Researcher: The target is an HTH arsR-type domain-containing protein, with this sequence: MSEEKILLNESQADKLERIAYILKTIAHPVRLGIIHLLEQHARLSVTEICENLGTEQSLTSHHLQNMRLKGLLSVKRDGRSMLYSLKERDVSLIIECLENCNCNM

The starting design is an 83-residue minibinder: SSKRELLEEMSEEWSKKLDEATKAALKEYKKNKDKSNGEEALNDALKELLKTFAAQYKRSWRFFRALVADDDDDEEEEEEEEE

Predicted complex (target, then binder):
């Protein structure tokens, strides 16, 4: 059974609230940029994200930490670097839908 | 910086619109689930919520890219003529 079908077994109101929570969390230009990069590159350090977005490290790290605490990102140590990745699959599906202009969710 | 402040203002406005849309979507879902199939009511509510998000999504992304490009103005420093 897919993760989407598992979510459908929840209260329908709970699913709606969770989607809204995800949308509200990613409704920031910098956070959208982070998500785009992590969809393309799977795992990136803060430095790599900053280089790709052209953003300051303190600003970027702030958003990464907030998104991780809210459950959207995972972080894992790889040597001396901390690598961020997308944790919530619904985020990727939502963005794919919006970018393709096909909202068949 | 002022660019950072502009980004935060845009995000706050977007968040407020999403809060309003979420409340409206939940209200419509609860009203309609007793009158129709619960799955249909959920899908209708999700469509409206996603429409609200999408209305700002591409605008927010283009705005961000423009702000980042302005930070690259160092490439346009004194190489252009000062005539």
């Amino acid at each position: 059974m897919s993760e989407e079908k598992i979510l459908l077994n929840e209260s329908q109101a709970d699913k709606l609230e969770r989607i809204a929570y995800i949308l509200k969390t990613i409704a920031h230009p910098v956070r959208l940029g982070i998500i785009h990069l992590l969809e393309q590159h799977a795992r990136l350090s803060v430095t790599e994200i900053c280089e790709n977005l052209g953003t300051e490290q303190s600003l970027t790290s702030h958003h990464l930490q907030n998104m991780r605490l809210k459950g959207l990102l995972s972080v894992k140590r790889d040597g001396r670097s901390m690598l961020y990745s997308l944790k919530e699959r619904d985020v990727s599906l939502i963005i794919e839908c919006l970018e393709n202009c096909n909202c068949n969710m | 910086s002022s660019k950072r402040e502009l980004l935060e203002e845009m995000s706050e406005e977007w968040s407020k619109k999403l809060d309003e849309a979420t409340k409206a979507a939940l209200k419509e879902y609860k009203k309609n689930k007793d009158k129709s199939n619960g799955e249909e009511a959920l899908n209708d509510a999700l469509k409206e919520l996603l429409k609200t998000f999408a209305a700002q999504y591409k605008r927010s992304w283009r705005f961000f890219r423009a702000l980042v490009a302005d930070d690259d103005d160092d490439e346009e420093e004194e190489e252009e003529e000062e005539e």

Where do they meet?

Modeller: The binder's two helices lie along a mostly helical site. The target offers a nonpolar strip, including L16, I19, L23, A27, P29 and L32, bordered by polar and charged residues such as Q12, E17, K24, H28 and E56. Every structure and binding outcome here is computed, and none is measured. Each mutant is compared with the reference, meaning the best design so far. Residues belong to the binder unless we call them the target's.

Researcher: Take A25I/S60I. A25 in helix 1 only grazes target L16, and S60 in helix 2 skims target H28, P29 and L32. Does this mutant weaken or strengthen the association?

Modeller: It is predicted to do neither, so the starting design remains the reference. I60 rests against target P29, but I25 finds no steady partner, and S11 loses its hydrogen bond to the target backbone. The extra nonpolar bulk seems to bring no net benefit.

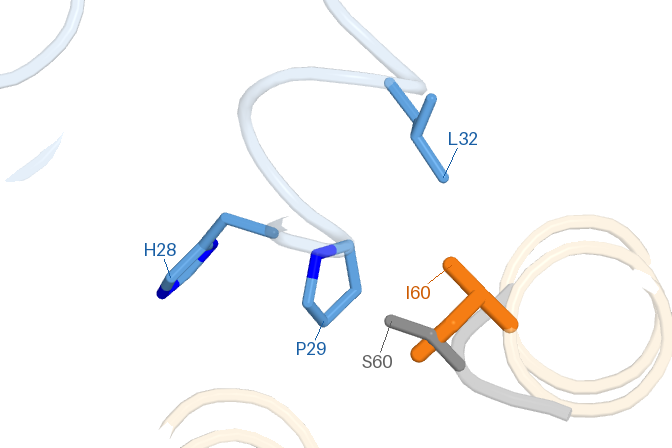
S60I beside target H28, P29 and L32, with the old side chain gray, the new one orange and target residues blue. Throughout, dashed lines are the polar contacts of just the one model drawn; some don't hold up in repeat predictions, and the text doesn't count them.

Researcher: L26 in helix 1 lies against target L16 and E17, while R59 in helix 2 has no steady contact. Does L26R/R59K reduce binding?

Modeller: No, it increases predicted binding and becomes the reference. R26 forms a salt bridge with target E17, and M10 gains contact with target P29. K59 stays unengaged, so placing a positive charge beside the glutamate is the likelier explanation, though the substitutions come together.

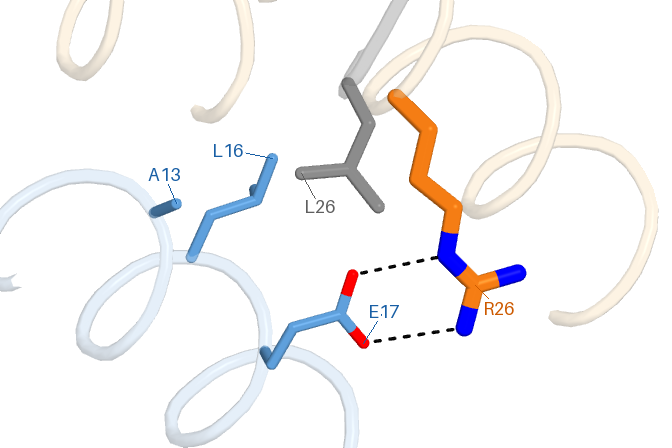
L26R with target A13, L16 and E17.

Researcher: Y29 in helix 1 touches target Q12, A13 and L16, and L42 in helix 2 touches target Q12, K15 and L16. Is Y29L/L42F a gain or a loss?

Modeller: Seemingly neither in the predictions, and the reference stands. L29 still reaches target Q12 and A13, and F42 keeps all of the leucine's partners. This patch appears to accept nonpolar side chains of different shapes.

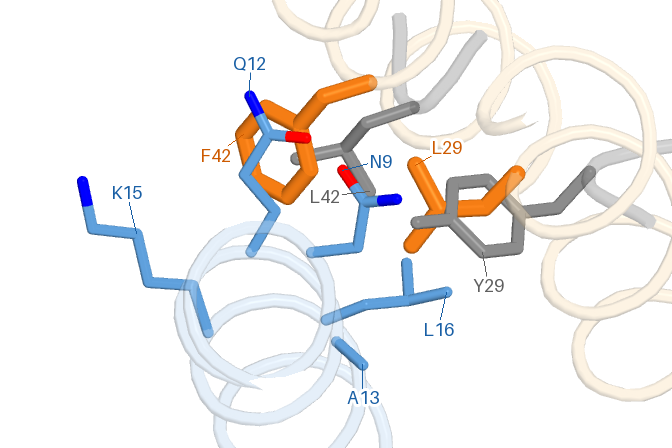
Y29L and L42F with target Q12, A13, K15 and L16.

Researcher: M10 in helix 1 sits on target P29. Y57 in helix 2 contacts target L32, I95 and L98 and hydrogen-bonds to target E99. Does M10A/Y57L weaken or strengthen the association?

Modeller: It weakens the modelled association and is dropped. A10 makes no lasting contact, and L57 keeps only target L32. Uncovering the proline may be costly, or leucine may suit position 57 poorly; the two effects cannot be separated.

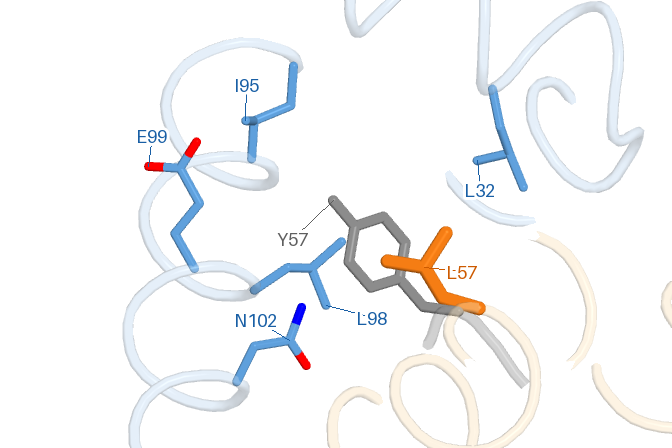
Y57L with target L32, I95, L98 and E99.

Researcher: Y29 covers target Q12, A13 and L16, while E39 in helix 2 just brushes target Q12. Does Y29E/E39F reduce binding?

Modeller: Yes, predicted binding falls sharply, and the reference stays. There is no reliable placement of the binder from which to read contacts. A plausible cause is the carboxylate at 29, which would have to shed water to sit against the target's nonpolar A13 and L16, though F39 may contribute.

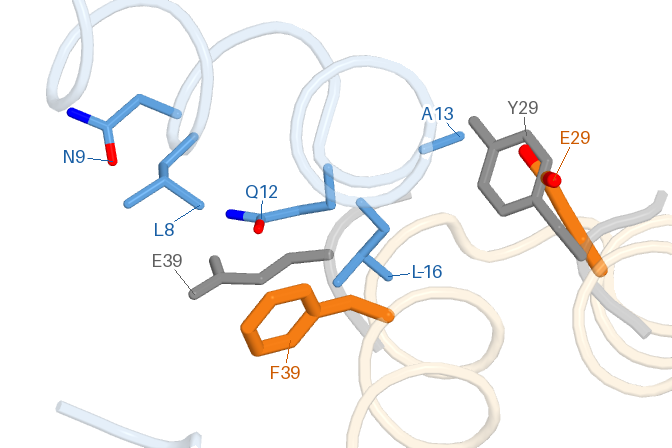
Y29E and E39F with target N9, Q12, A13 and L16.

Researcher: S11G/Y29F changes that same tyrosine along with S11 in helix 1, which touches target H28 and hydrogen-bonds to the backbone of target A27. A gain or a loss?

Modeller: A wash, as computed, so neither is kept. F29 retains the tyrosine's partners, while G11 only skims target A27, H28 and P29, and L7 picks up target V30. Neither hydroxyl group appears essential.

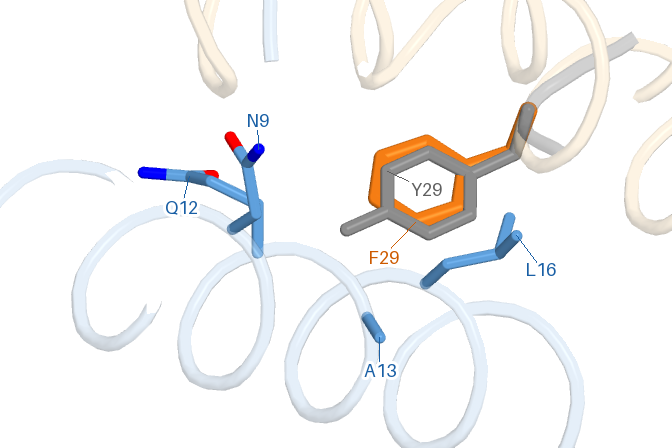
Y29F with target Q12, A13 and L16.

Researcher: E8 in helix 1 hydrogen-bonds to target H28, and F53 in helix 2 nestles among target L23, I26, A27 and L98. Does E8K/F53I weaken or strengthen the association?

Modeller: It is predicted to weaken it, and is set aside. K8 has no steady partner, and I53 retains only target L98. The shorter, branched isoleucine probably cannot fill the space the ring occupies, although the lost hydrogen bond may also count.

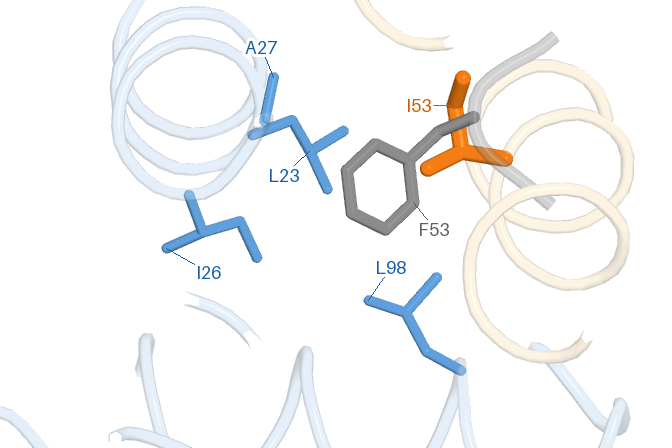
F53I with target L23, I26, A27 and L98.

Researcher: L7 in helix 1 leans on target P29, and R26 pairs with target E17. Does L7E/R26L reduce binding?

Modeller: Yes, the predicted loss is large, with no dependable bound arrangement, so the reference holds. Leucine cannot make the salt bridge, but the starting design docks with L26. That suggests an additional penalty from putting a charge against the target's proline.

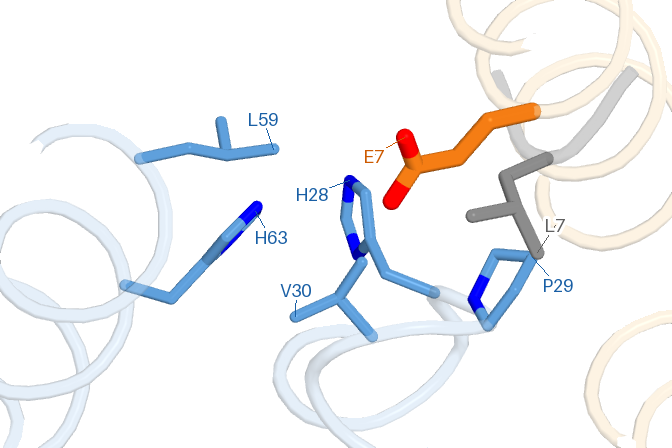
L7E with target H28, P29 and V30.

Researcher: In helix 2, A45 touches target L16, and L49 touches target A20 and L23. Is A45M/L49H a gain or a loss?

Modeller: Seemingly a heavy loss in predicted binding, and it is discarded. The binder cannot be placed with confidence. Methionine may crowd a space suited to alanine, histidine may bury polar atoms against the nonpolar strip, or both.

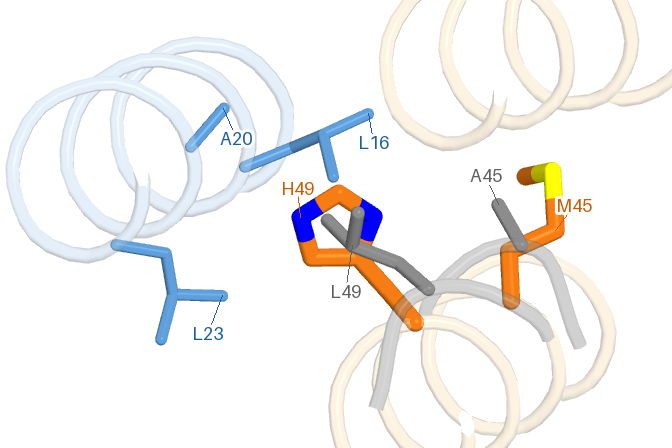
A45M and L49H with target L16, A20 and L23.

Researcher: S11 bonds to the backbone of target A27, and W14, a turn along helix 1, lies on target A27 and L32. Does S11G/W14F weaken or strengthen the association?

Modeller: It strengthens the predicted association, and both substitutions enter the reference. F14 keeps the same partners, while G11 gives up the hydrogen bond. L18 now meets target K24, and E8 hydrogen-bonds to target H63. Smaller residues may let the helix settle more comfortably. Since S11G makes little difference alongside Y29F, I suspect F14 or the combination.

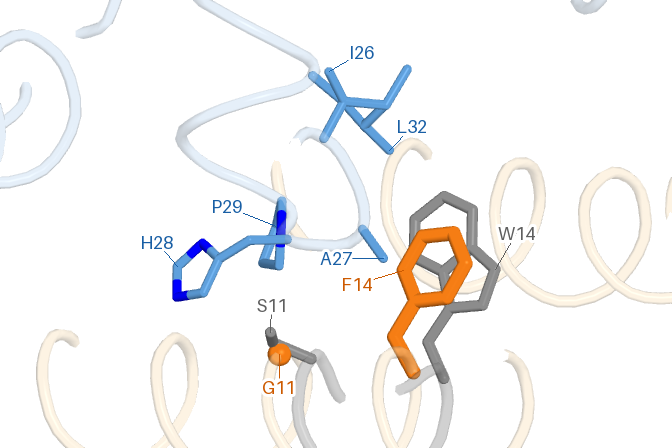
S11G and W14F with target A27, H28, P29 and L32.

Researcher: In this reference, Y57 touches target L32 and L98, while L67, late in helix 2, has no steady partner. Does Y57A/L67H reduce binding?

Modeller: No, modelled binding increases, and this mutant takes over as the reference. A57 contacts target C103, as does F53, and H67 hydrogen-bonds to the backbone of target G54. Alanine may make room for the target's C103 loop, while histidine offers a bond that a leucine side chain cannot. Either could account for the gain.

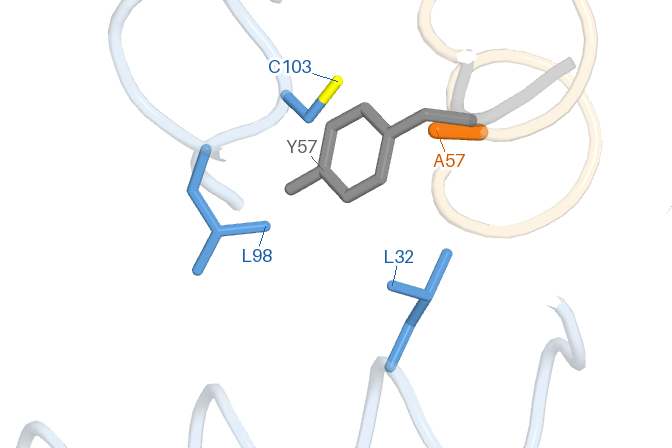
Y57A with target L32, L98 and C103.

Researcher: S60 and F64 in helix 2 both touch target P29, and F64 also reaches target L53. Is S60A/F64L a gain or a loss?

Modeller: Apparently neither, by the prediction, so the reference is unchanged. Both new residues meet target P29, though L64 falls short of target L53. Covering the proline may be enough here.

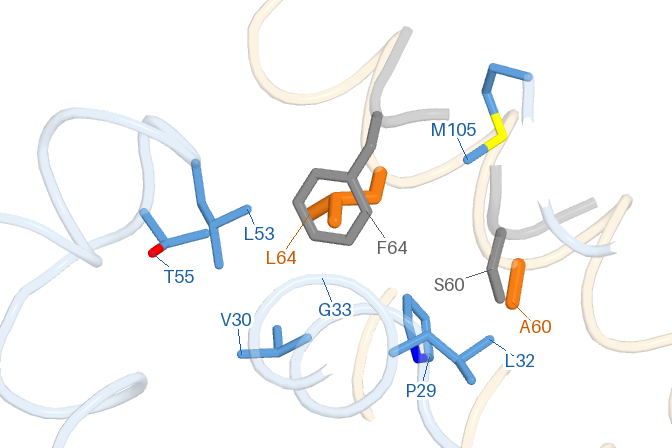
S60A and F64L with target P29, V30, L32 and L53.

Researcher: R26 has its salt bridge to target E17, and Y29 spans target Q12, A13 and L16. Does R26N/Y29T weaken or strengthen the association?

Modeller: It greatly weakens the computed association and is not kept. N26 and T29 each merely graze target L16. These short polar side chains give up both the charge pair and the broad packing, which probably loosens this end of helix 1.

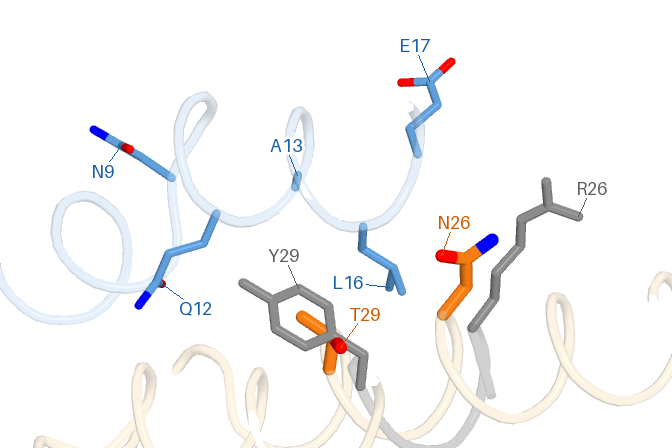
R26N and Y29T with target Q12, A13, L16 and E17.

Researcher: F64 contacts target P29 and L53, whereas D71, in the loop after helix 2, holds no steady contact. Does F64L/D71Q reduce binding?

Modeller: No, predicted binding holds, and the reference stays. L64 again keeps target P29, Q71 remains unengaged, and V68 picks up target L53. This supports the idea that position 64 need not be aromatic.

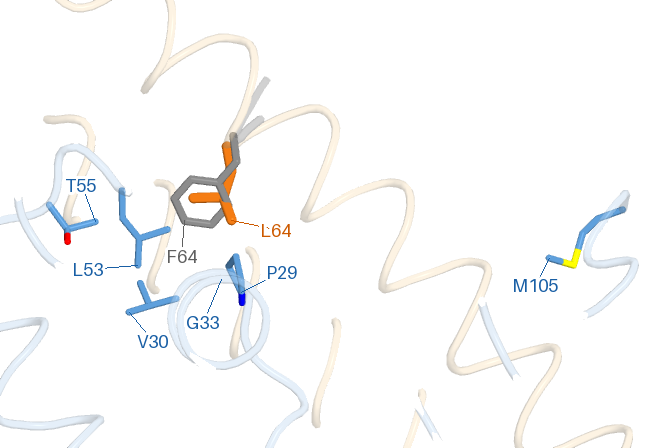
F64L with target P29, V30, L53 and T55.

Researcher: E8 now only brushes target H28, L59 and H63, and L49 rests on target L23. Is E8M/L49K a gain or a loss?

Modeller: Seemingly a severe loss, with no trustworthy predicted complex, so it is rejected. Lysine at 49 would push a charge against the target's leucine. That echoes the mutant containing L49H, although neither isolates position 49.

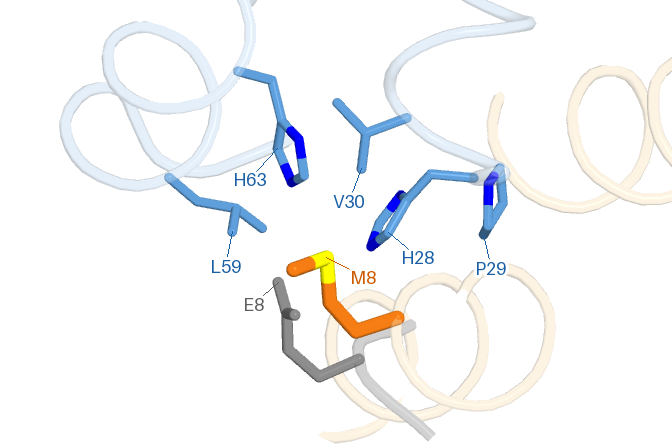
E8M, overlaid on the reference pose, with target H28, L59 and H63.

Researcher: E8Q/G38N changes that lightly engaged E8 and also G38 in helix 2, which skims target Q12. Does it weaken or strengthen the association?

Modeller: It is expected to do neither, and is not carried forward. Q8 has no lasting contact, while N38 settles against target Q12. Both positions seem peripheral enough to accept a neutral amide.

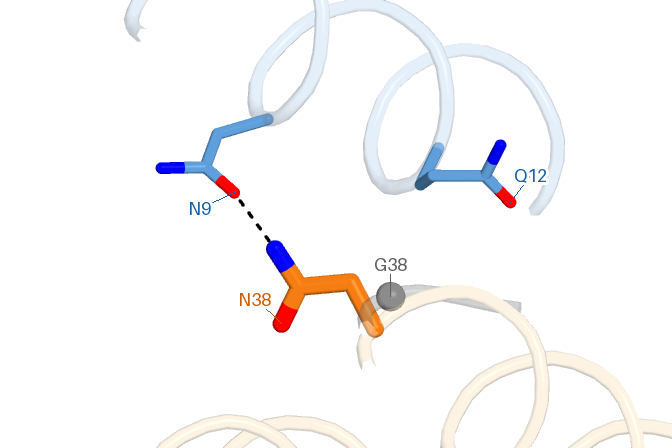
G38N with target N9 and Q12.

Researcher: E8V/L50R alters the same glutamate together with L50 in helix 2, which touches target C101. Does it reduce binding?

Modeller: No, computed binding stays about level, leaving the reference in place. V8 just brushes target H28, and R50 leaves target C101 and grazes target I19. Position 50 may be open enough for arginine to keep its charge in water.

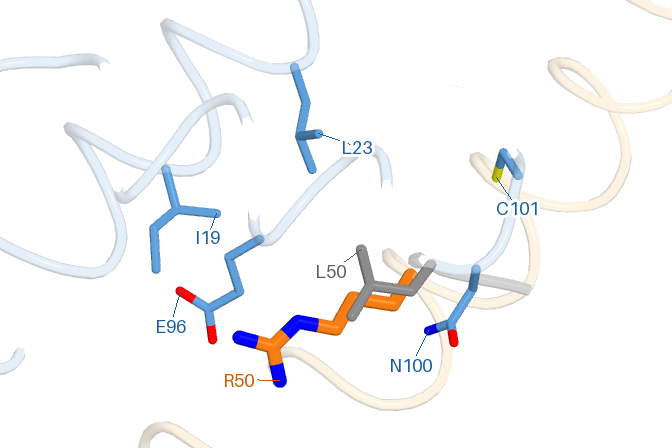
L50R with target I19, L23 and C101.

Researcher: A25 hardly reaches target L16, while F53 is surrounded by target L23, I26, L32, C101 and C103. Is A25L/F53H a gain or a loss?

Modeller: A large predicted loss, with no convincing docked structure, so the reference stands. Isoleucine at 25 is tolerated in an earlier mutant, which points suspicion at H53. Histidine keeps a ring, but its polar nitrogens are probably ill suited to this hydrophobic pocket.

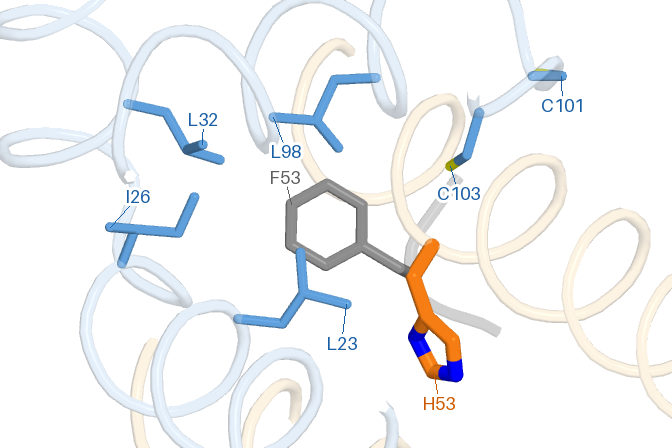
F53H with target L23, I26, L32, C101 and C103.

Researcher: F14 touches target A27, H28 and L32. W61 in helix 2 contacts target L32, H36, C103 and M105, and hydrogen-bonds to that cysteine's backbone. Does F14W/W61M weaken or strengthen the association?

Modeller: It weakens it in the predictions and is dropped. W14 adds target P29, but M61 keeps only target L32 and M105 and has no side-chain donor for the hydrogen bond. Losing the indole at 61 may be responsible, as may the return of bulk at 14.

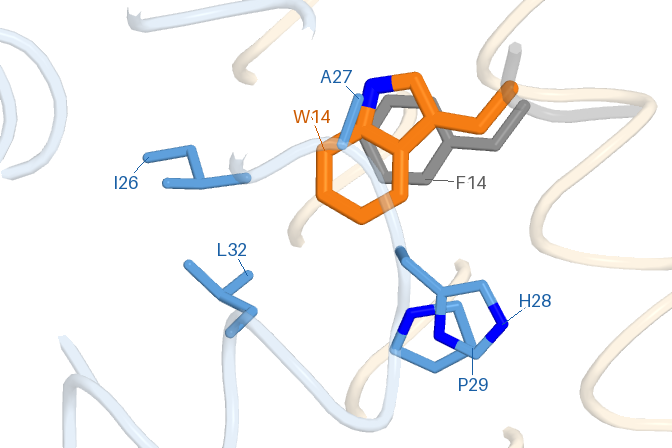
F14W with target A27, H28, P29 and L32.

Researcher: Which design comes out best overall?

Modeller: The one carrying S11G/W14F/L26R/Y57A/R59K/L67H. It is predicted to bind far better than the start, and its interface is modelled with confidence. Its sequence is: SSKRELLEEMGEEFSKKLDEATKAARKEYKKNKDKSNGEEALNDALKELLKTFAAQAKKSWRFFRAHVADDDDDEEEEEEEEE

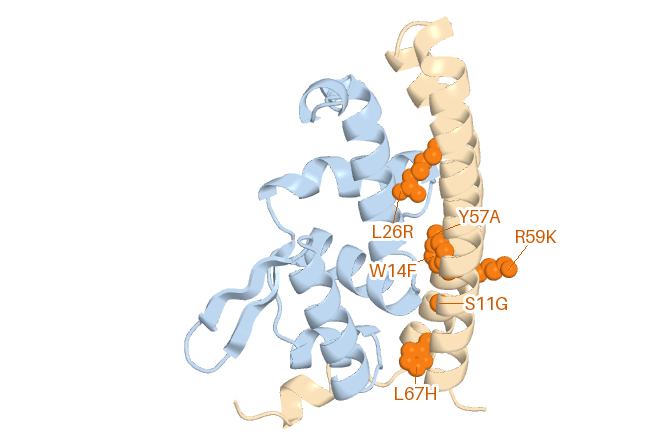
The whole final complex, with the target pale blue, the binder pale orange and side chains that differ from the start as orange spheres.

Researcher: What does this target want from a binder?

Modeller: The predictions favor a continuous nonpolar face with polar partners at its edges, though paired substitutions leave each position's role an inference. At the center they favor phenylalanine at 53 and leucine at 49 against target L23, with tryptophan at 61 reaching target L32, H36 and C103. L7 and M10 cover target P29, helped by phenylalanine or leucine at 64. Near target A13 and L16, position 29 does well with tyrosine, phenylalanine or leucine, and position 42 with leucine or phenylalanine.

At the edges, they favor arginine at 26 opposite target E17, while R4 and D19 pair with target E56 and K24. Smaller side chains can also serve: glycine at 11 with phenylalanine at 14 is preferred, as is alanine at 57 with a histidine at 67 that bonds to the target backbone.

Positions 8, 38, 50, 60 and 71 accept some variation without a predicted gain. The changes to avoid are those that put charged or polar side chains at 7, 49 or 53, put a charged or small polar one at 29, remove the arginine at 26, or shrink the rings at 53 and 61.